# Two Helices on a Reductase: Reading a Binder Side Chain by Side Chain

## The target and its binding site

The target is NADPH-dependent 7-cyano-7-deazaguanine reductase, a bacterial enzyme of the pathway that makes the modified nucleoside queuosine. The chain used here may be only one domain of it.

Target sequence: MADIKILETFPNPAPARDYVIEHTHHEFTSVCPITGHPDFADITVRYVADKICVELKSLKLYFHAYRNEGIFFEAVTNRICDDLGKVLNPRSLMVISEWKARGGFTSRITAEWKRKRKS

The site combines greasy and charged surface. Target Phe10, Pro11 and Ile52 offer hydrophobic contacts, and target Lys86 and Val87 lie on a helix. Around them sit the basic residues Lys5, Lys51, Arg79, Lys116 and Arg117, and the acidic residues Glu8, Asp82 and Asp83.

The binder is a 68-residue minibinder that meets this site with two helices.

Starting sequence: NEARRRRMKILNSQIRDVAAMLRIVEARLDELERAGMKGSREYKRLDRIRDLLYAITDRLQDGIAGLA

Here is the predicted structure of the unmutated complex.
Amino acid sequence: MADIKILETFPNPAPARDYVIEHTHHEFTSVCPITGHPDFADITVRYVADKICVELKSLKLYFHAYRNEGIFFEAVTNRICDDLGKVLNPRSLMVISEWKARGGFTSRITAEWKRKRKS
Amino acid sequence: NEARRRRMKILNSQIRDVAAMLRIVEARLDELERAGMKGSREYKRLDRIRDLLYAITDRLQDGIAGLA
């Protein structure tokens, strides 16, 4: 099971700017919880950092940890979004998954994280 | 500079630990919500704990930013 503790961070080098960071991982795989067969996706993480950025090698390891996880497309996309949001507390975050054809469908799922600590 | 890297590792570990606690707290809040218990004392207590955990995250992230 993918553990949120895999993710590493580093200081945002330009915190005075709202610049967009986009990382796409083309080798994501998880397991269909119904059939047990592997599913394949491109996962895009798009965010505007506040204080910290995610370190790419750790993000790759975090994604790789899903390879044997039986999880629906909708669930894994939202879980990645929630985990990154909790770790990064970014100004904005969106996670987009694009799944290879299965049963005549391709699927594209978008999850948007909203900062919850606004008091 | 090795001391700075060690401090960054510690702060990162703490940020990740707090994020794991948030995952647990939010899972319980979701359960209570599905059960129609947003008005319960447990929900209100956990909701307040969630706020505190995010505030701790913010302070830990300040620590990371200060090492830049």

In helix 1, Asn12 hydrogen-bonds to target Thr9, Arg16 pairs with target Glu8, and Glu26 pairs with target Lys86. In helix 2, Gln61 hydrogen-bonds to the backbone of target Val87 and Leu88, while Asp62 pairs with target Lys51.

Structures and outcomes alike are computed: a model scores predicted interfaces, and nothing here is measured. Each mutant is compared with the baseline, the best design so far.

## Charged neighbors: positions 58 and 23

The first mutant carries Asp58Glu, in helix 2. Asp58 makes only light contact with target Lys51, Asn89 and Arg117. The substitution keeps the negative charge and lengthens the side chain. The modelled interaction gets weaker, so the starting design remains the baseline. Glu58 has no reliably predicted placement; perhaps the extra length fits poorly here.

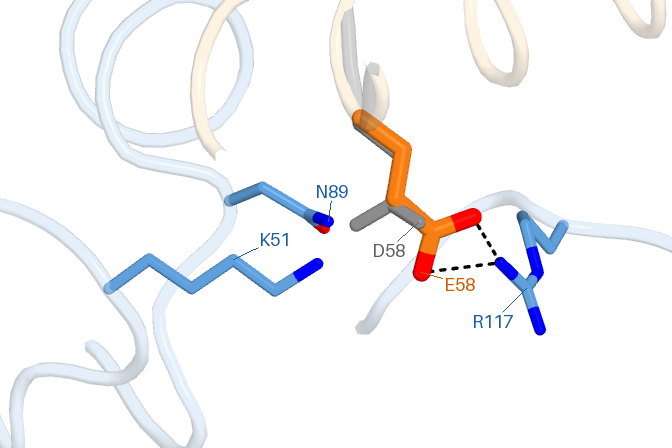
Asp58Glu, with the old side chain in gray, the new one in orange and target Lys51, Asn89 and Arg117 in blue. Dashes in these pictures mark polar contacts in a single prediction; the description keeps to bonds found in a majority of the models.

Next comes Arg23Trp, in helix 1. Arg23 forms a salt bridge with target Asp83 and touches target Ile4, but it also sits near the like-charged target Arg79. The mutant outperforms the baseline in silico and replaces it. Trp23 lies against target Asp82, Asp83 and Lys86 and hydrogen-bonds to Asp83. A likely reason is that its broad aromatic surface offers more contact than the arginine did.

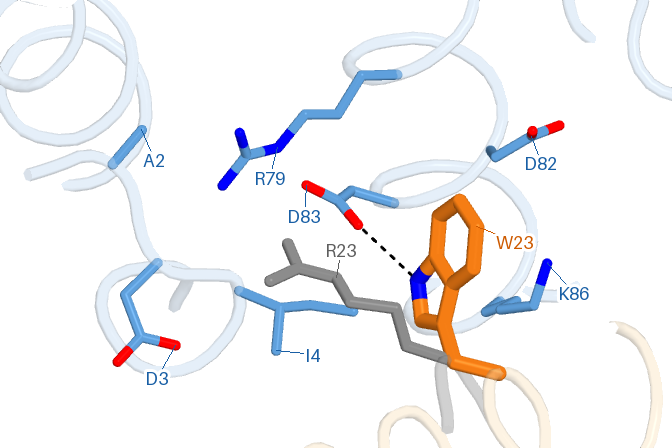
Arg23Trp beside target Arg79, Asp82, Asp83 and Lys86.

## The greasy patch and the Lys86 side

Ile64Val trims a helix 2 side chain that packs against target Phe10, Pro11 and Ile52. The modelled interaction is essentially unchanged, and the baseline stays. Val64 keeps all three contacts, which suggests that the patch tolerates a slightly smaller hydrophobic residue.

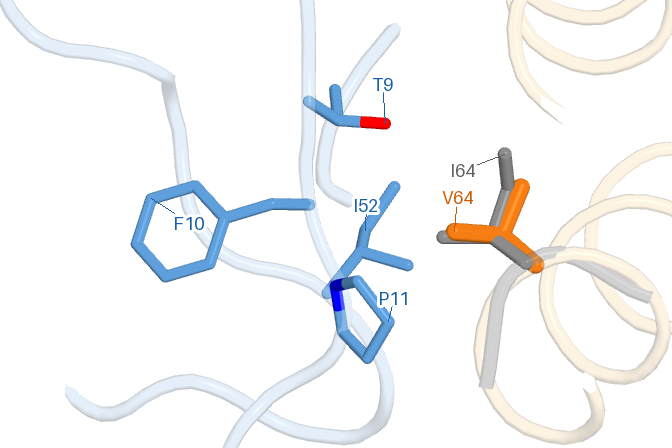
Ile64Val against target Phe10, Pro11 and Ile52.

Glu26Tyr replaces the helix 1 acid that pairs with target Lys86. The mutant underperforms badly in silico and is dropped. Tyr26 has no dependable modelled position, and the substitution removes a negative charge beside a lysine, which probably accounts for much of the loss.

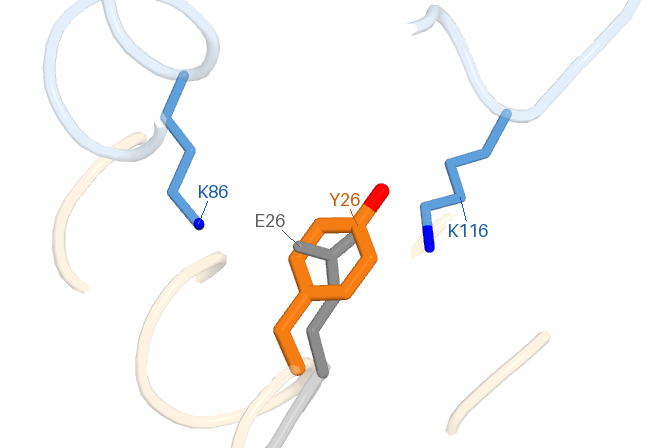
Glu26Tyr near target Lys86 and Lys116.

Arg16Leu/Trp23Asn changes two helix 1 positions together. Arg16 hydrogen-bonds to the backbone of target Lys5 and Leu7 and pairs with target Glu8; Trp23 makes the contacts described above. The modelled interaction comes out level with the baseline, which is kept. Leu16 packs on target Lys5, Leu7 and Val87, while Asn23 keeps a hydrogen bond to Asp83 and adds one to Lys86. With both changed at once, the effect of either stays hidden.

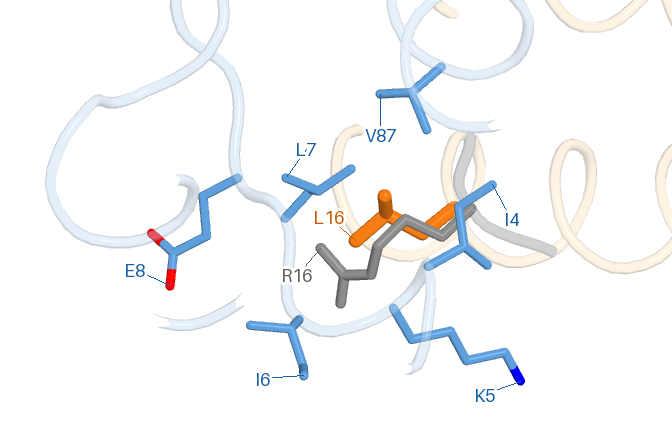
Arg16Leu near target Lys5, Leu7, Glu8 and Val87.

## Helix 2 near Lys116

Arg50Asp reverses a charge. Arg50 packs on target Lys116, placing two positive side chains together. The modelled interaction gets much stronger, and this mutant becomes the baseline. Asp50 now forms a salt bridge with Lys116, so exchanging repulsion for attraction is the natural inference.

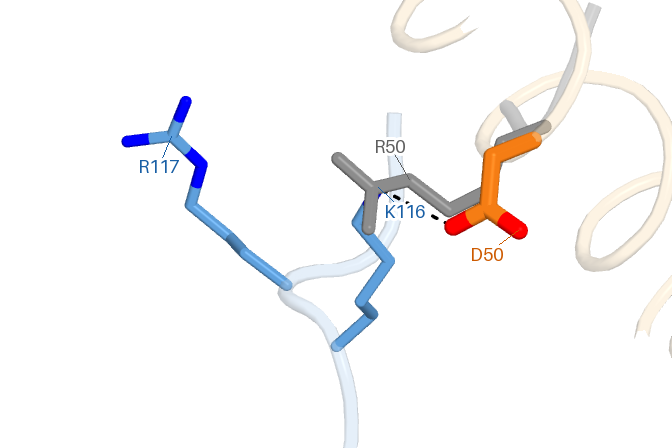
Arg50Asp beside target Lys116 and Arg117.

Ala55Asp alters a helix 2 residue with no steady target contact. In silico, the mutant performs about as well as the baseline, which stays in place. Asp55 makes no steady contact either, in keeping with the flat result.

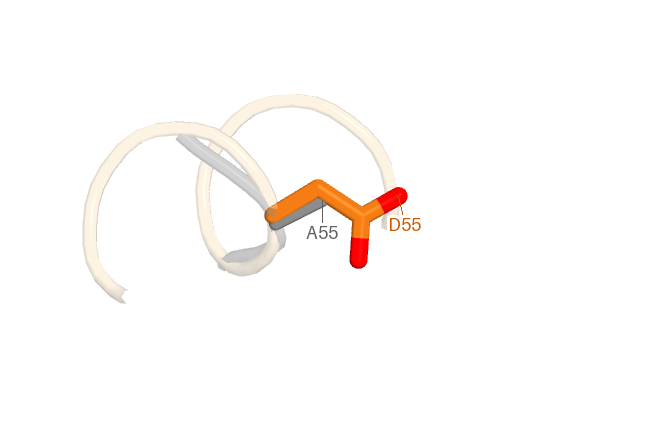
Ala55Asp, with no target residue close enough to be drawn.

## Helix 2 over Lys51 and Pro11

Gln61Met replaces a side chain that packs on target Lys51 and Ile52 and hydrogen-bonds to the backbone of target Val87 and Leu88. The modelled interaction becomes far weaker, and the substitution is not kept. Met61 packs on Lys51, Ile52, Leu88 and Asn89, yet it cannot replace the hydrogen bonds. Their loss is the likeliest cause, though binder Tyr54 also loses its contact with target Trp113.

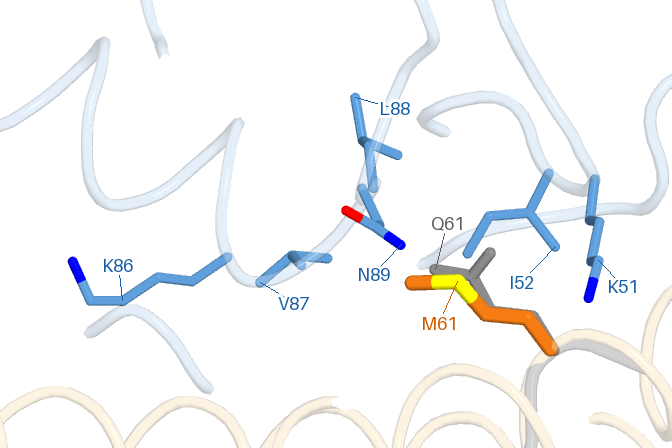
Gln61Met over target Lys51, Ile52, Val87 and Leu88.

Ala65Phe puts a large aromatic ring where a small side chain only grazes target Pro11 and Lys51. The mutant underperforms the baseline in silico and goes no further. Phe65 reaches target Pro15, but its bulk may be hard to accommodate at this spot.

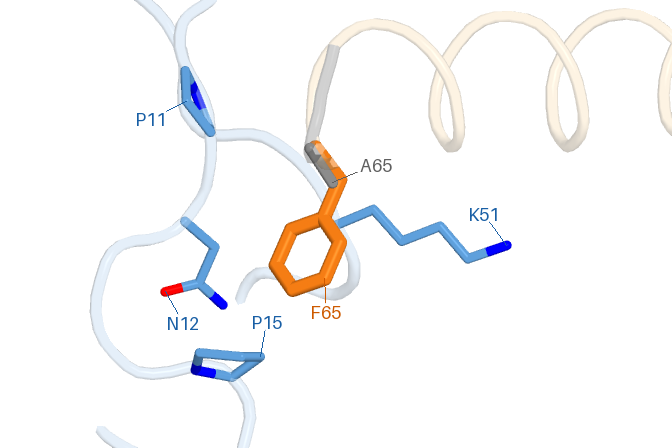
Ala65Phe near target Pro11, Pro15 and Lys51.

## Helix 1 beside Asp83 and Lys86

Trp23Asn now appears alone. In the current baseline, Trp23 packs on target Arg79, Asp82 and Lys86 and hydrogen-bonds to Asp83. The modelled interaction gets weaker, and Trp23 stays. Asn23 hydrogen-bonds to both Asp83 and Lys86, so the lost aromatic surface seems to matter more than the added polar contact.

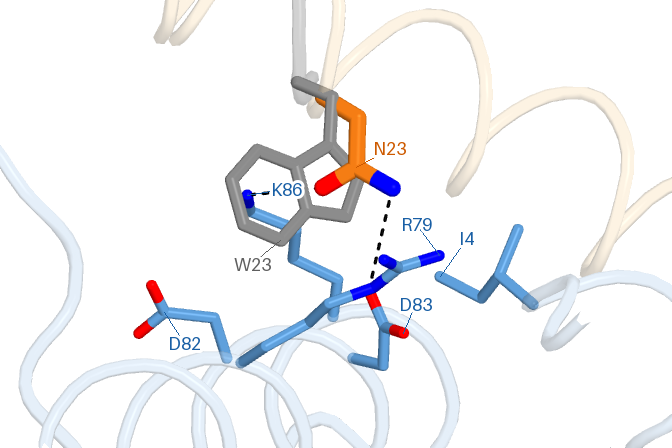
Trp23Asn near target Arg79, Asp82, Asp83 and Lys86.

Trp23Asn/Ala55Arg pairs that substitution with one at the contact-free helix 2 position. This time the modelled interaction is on par with the baseline, which is retained. Asn23 makes the same hydrogen bonds as before, and Arg55 has no steady target contact. Compared with Trp23Asn alone, adding Ala55Arg appears to recover the loss, but the contacts don't explain how.

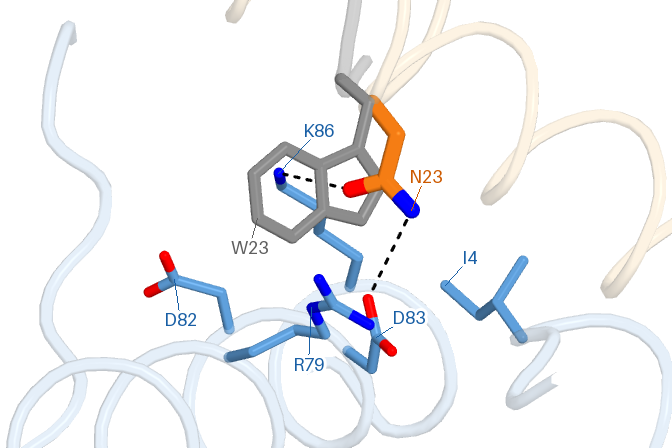
Trp23Asn, from the double mutant, near target Arg79, Asp82, Asp83 and Lys86.

## Around Trp113 and Lys116

Tyr54Lys changes a helix 2 aromatic that packs on target Asn89, Trp113 and Lys116. The mutant falls far behind the baseline in silico and is set aside. Lys54 hardly reaches Lys116, and a second positive charge there is a poor stand-in for an aromatic ring.

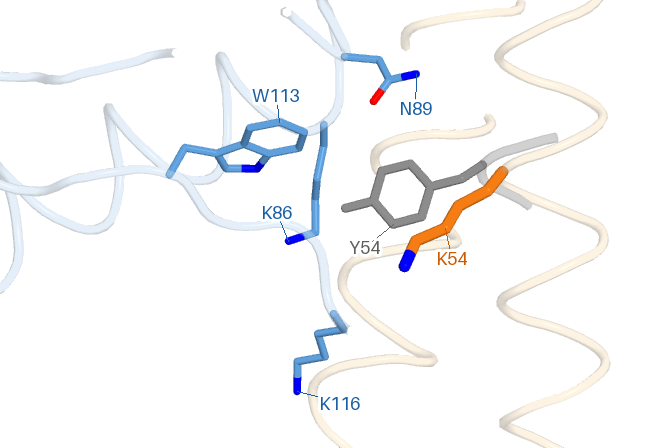
Tyr54Lys near target Asn89, Trp113 and Lys116.

Asp50Tyr/Ala68Tyr joins a helix 2 change to one at the C-terminal end. Asp50 holds the salt bridge with target Lys116, and Ala68 packs on target Pro11. The modelled interaction weakens, leaving the baseline as it was. Tyr50 packs on target Arg117 instead, while Tyr68 still packs on Pro11. Losing the salt bridge may contribute, but the two effects cannot be separated.

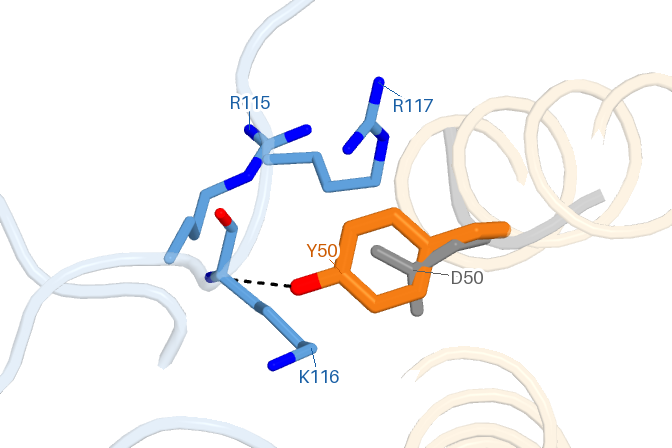
Asp50Tyr near target Lys116 and Arg117.

## Along helix 1

Trp23His tries a smaller aromatic ring where Trp23 covers target Arg79, Asp82 and Lys86 and hydrogen-bonds to Asp83. The mutant underperforms in silico, and the baseline holds. His23 only just meets Lys86, which suggests that being aromatic is not enough without tryptophan's size.

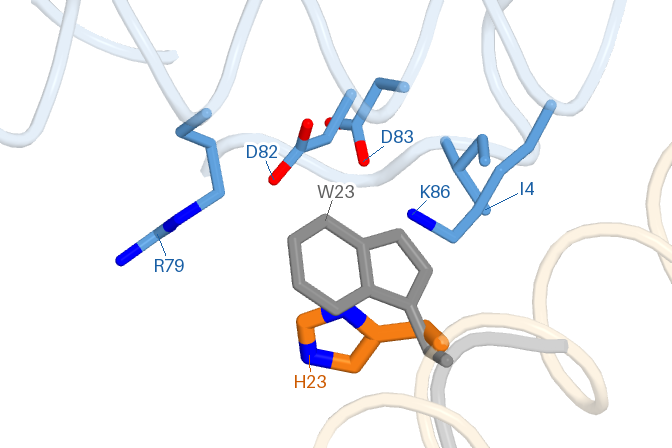
Trp23His near target Arg79, Asp82, Asp83 and Lys86.

Met8Pro sits near the start of helix 1, where Met8 packs on target Pro11. The modelled interaction becomes much weaker, and the substitution is discarded. Pro8 has no steady target contact. It gives up a flexible hydrophobic side chain, and proline also tends to disturb helices, so either could be at work.

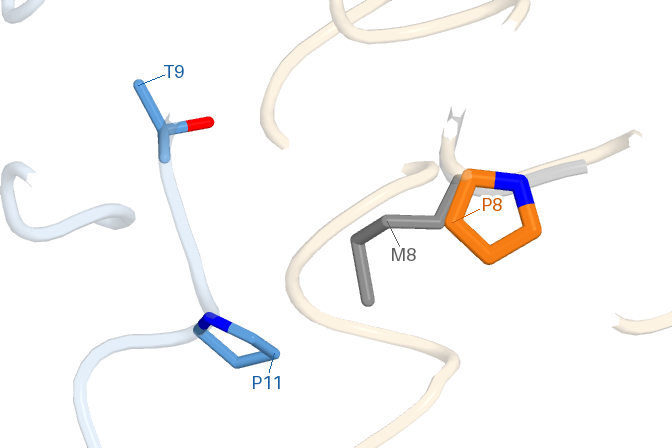
Met8Pro near target Thr9 and Pro11.

## The Phe10 patch and the outer face of helix 2

Ile10Thr/Ile64Met combines a helix 1 residue that has no steady target contact with the helix 2 residue that packs on target Phe10, Pro11 and Ile52. The mutant outperforms the baseline in silico and takes its place. Met64 packs on Phe10 and Ile52, binder Met8 gains a contact with Phe10, and Thr10 still touches nothing steadily. Flexible methionine may suit the patch, but the gain belongs to the pair.

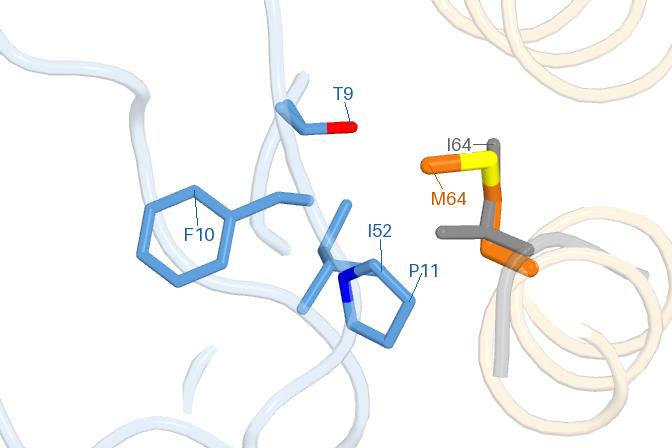
Ile64Met near target Phe10, Pro11 and Ile52.

Asp51Tyr changes a helix 2 residue without a steady target contact. The modelled interaction gets weaker, so Asp51 remains. Tyr51 packs on target Arg117, and binder Asp50 and Glu26 form salt bridges with target Arg117 and Lys116. Tyr54, however, loses target Trp113, a possible reason that these gains don't pay off.

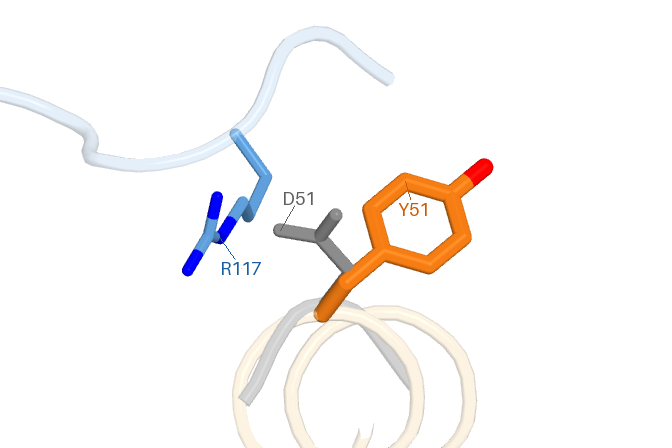
Asp51Tyr beside target Arg117.

Tyr54His revisits the residue that packs on target Trp113. The mutant underperforms in silico, and the baseline stands. His54 packs on target Arg117 instead, and binder Asp58 loses its salt bridge with target Lys51. The smaller, more polar ring seems a weaker match for Trp113.

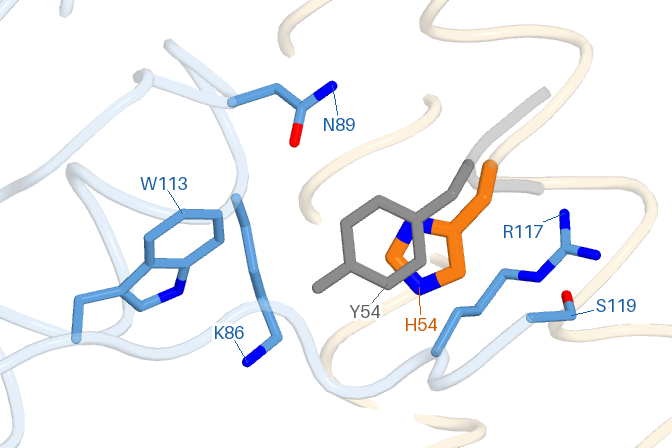
Tyr54His near target Trp113 and Arg117.

## The whole interface

The overall best design carries Ile10Thr, Arg23Trp, Arg50Asp and Ile64Met, and it is predicted to bind far more strongly than the start.

Final sequence: NEARRRRMKTLNSQIRDVAAMLWIVEARLDELERAGMKGSREYKRLDRIDDLLYAITDRLQDGMAGLA

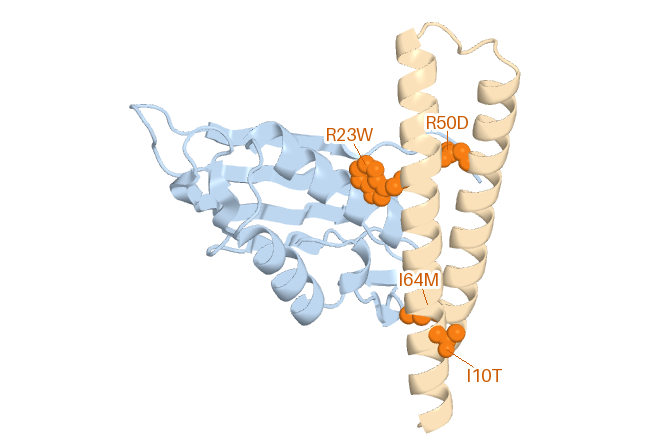
The complete final complex, with the target in pale blue, the binder in pale orange and the changed side chains as orange spheres.

## What this target wants from a binder

Beside target Asp83 and Lys86, the predictions favor a large aromatic at position 23: tryptophan outscores arginine, and both asparagine and histidine fall short of it when tried alone. At position 26 they favor an acid facing Lys86.

Near target Lys116, position 50 favors negative over positive charge. That salt bridge is not a steady contact in the final model, where Asp30 pairs with Lys116 instead, so the benefit may be acidity in the area rather than one fixed pair. Position 54 favors tyrosine against Trp113, ahead of lysine or histidine.

Position 61 favors glutamine, which can hydrogen-bond to the target's backbone. Around Phe10, Pro11 and Ile52, positions 8 and 64 call for hydrophobic side chains. Isoleucine and valine score alike at 64, and methionine's advantage there is tied to Ile10Thr.

The predictions advise against extra positive charge near Lys116, proline at position 8, a bulky ring at position 65 and a longer acid at position 58. Position 55, which has no steady contact, tolerates aspartate. The role of Arg16 remains open, since it changes only alongside Trp23.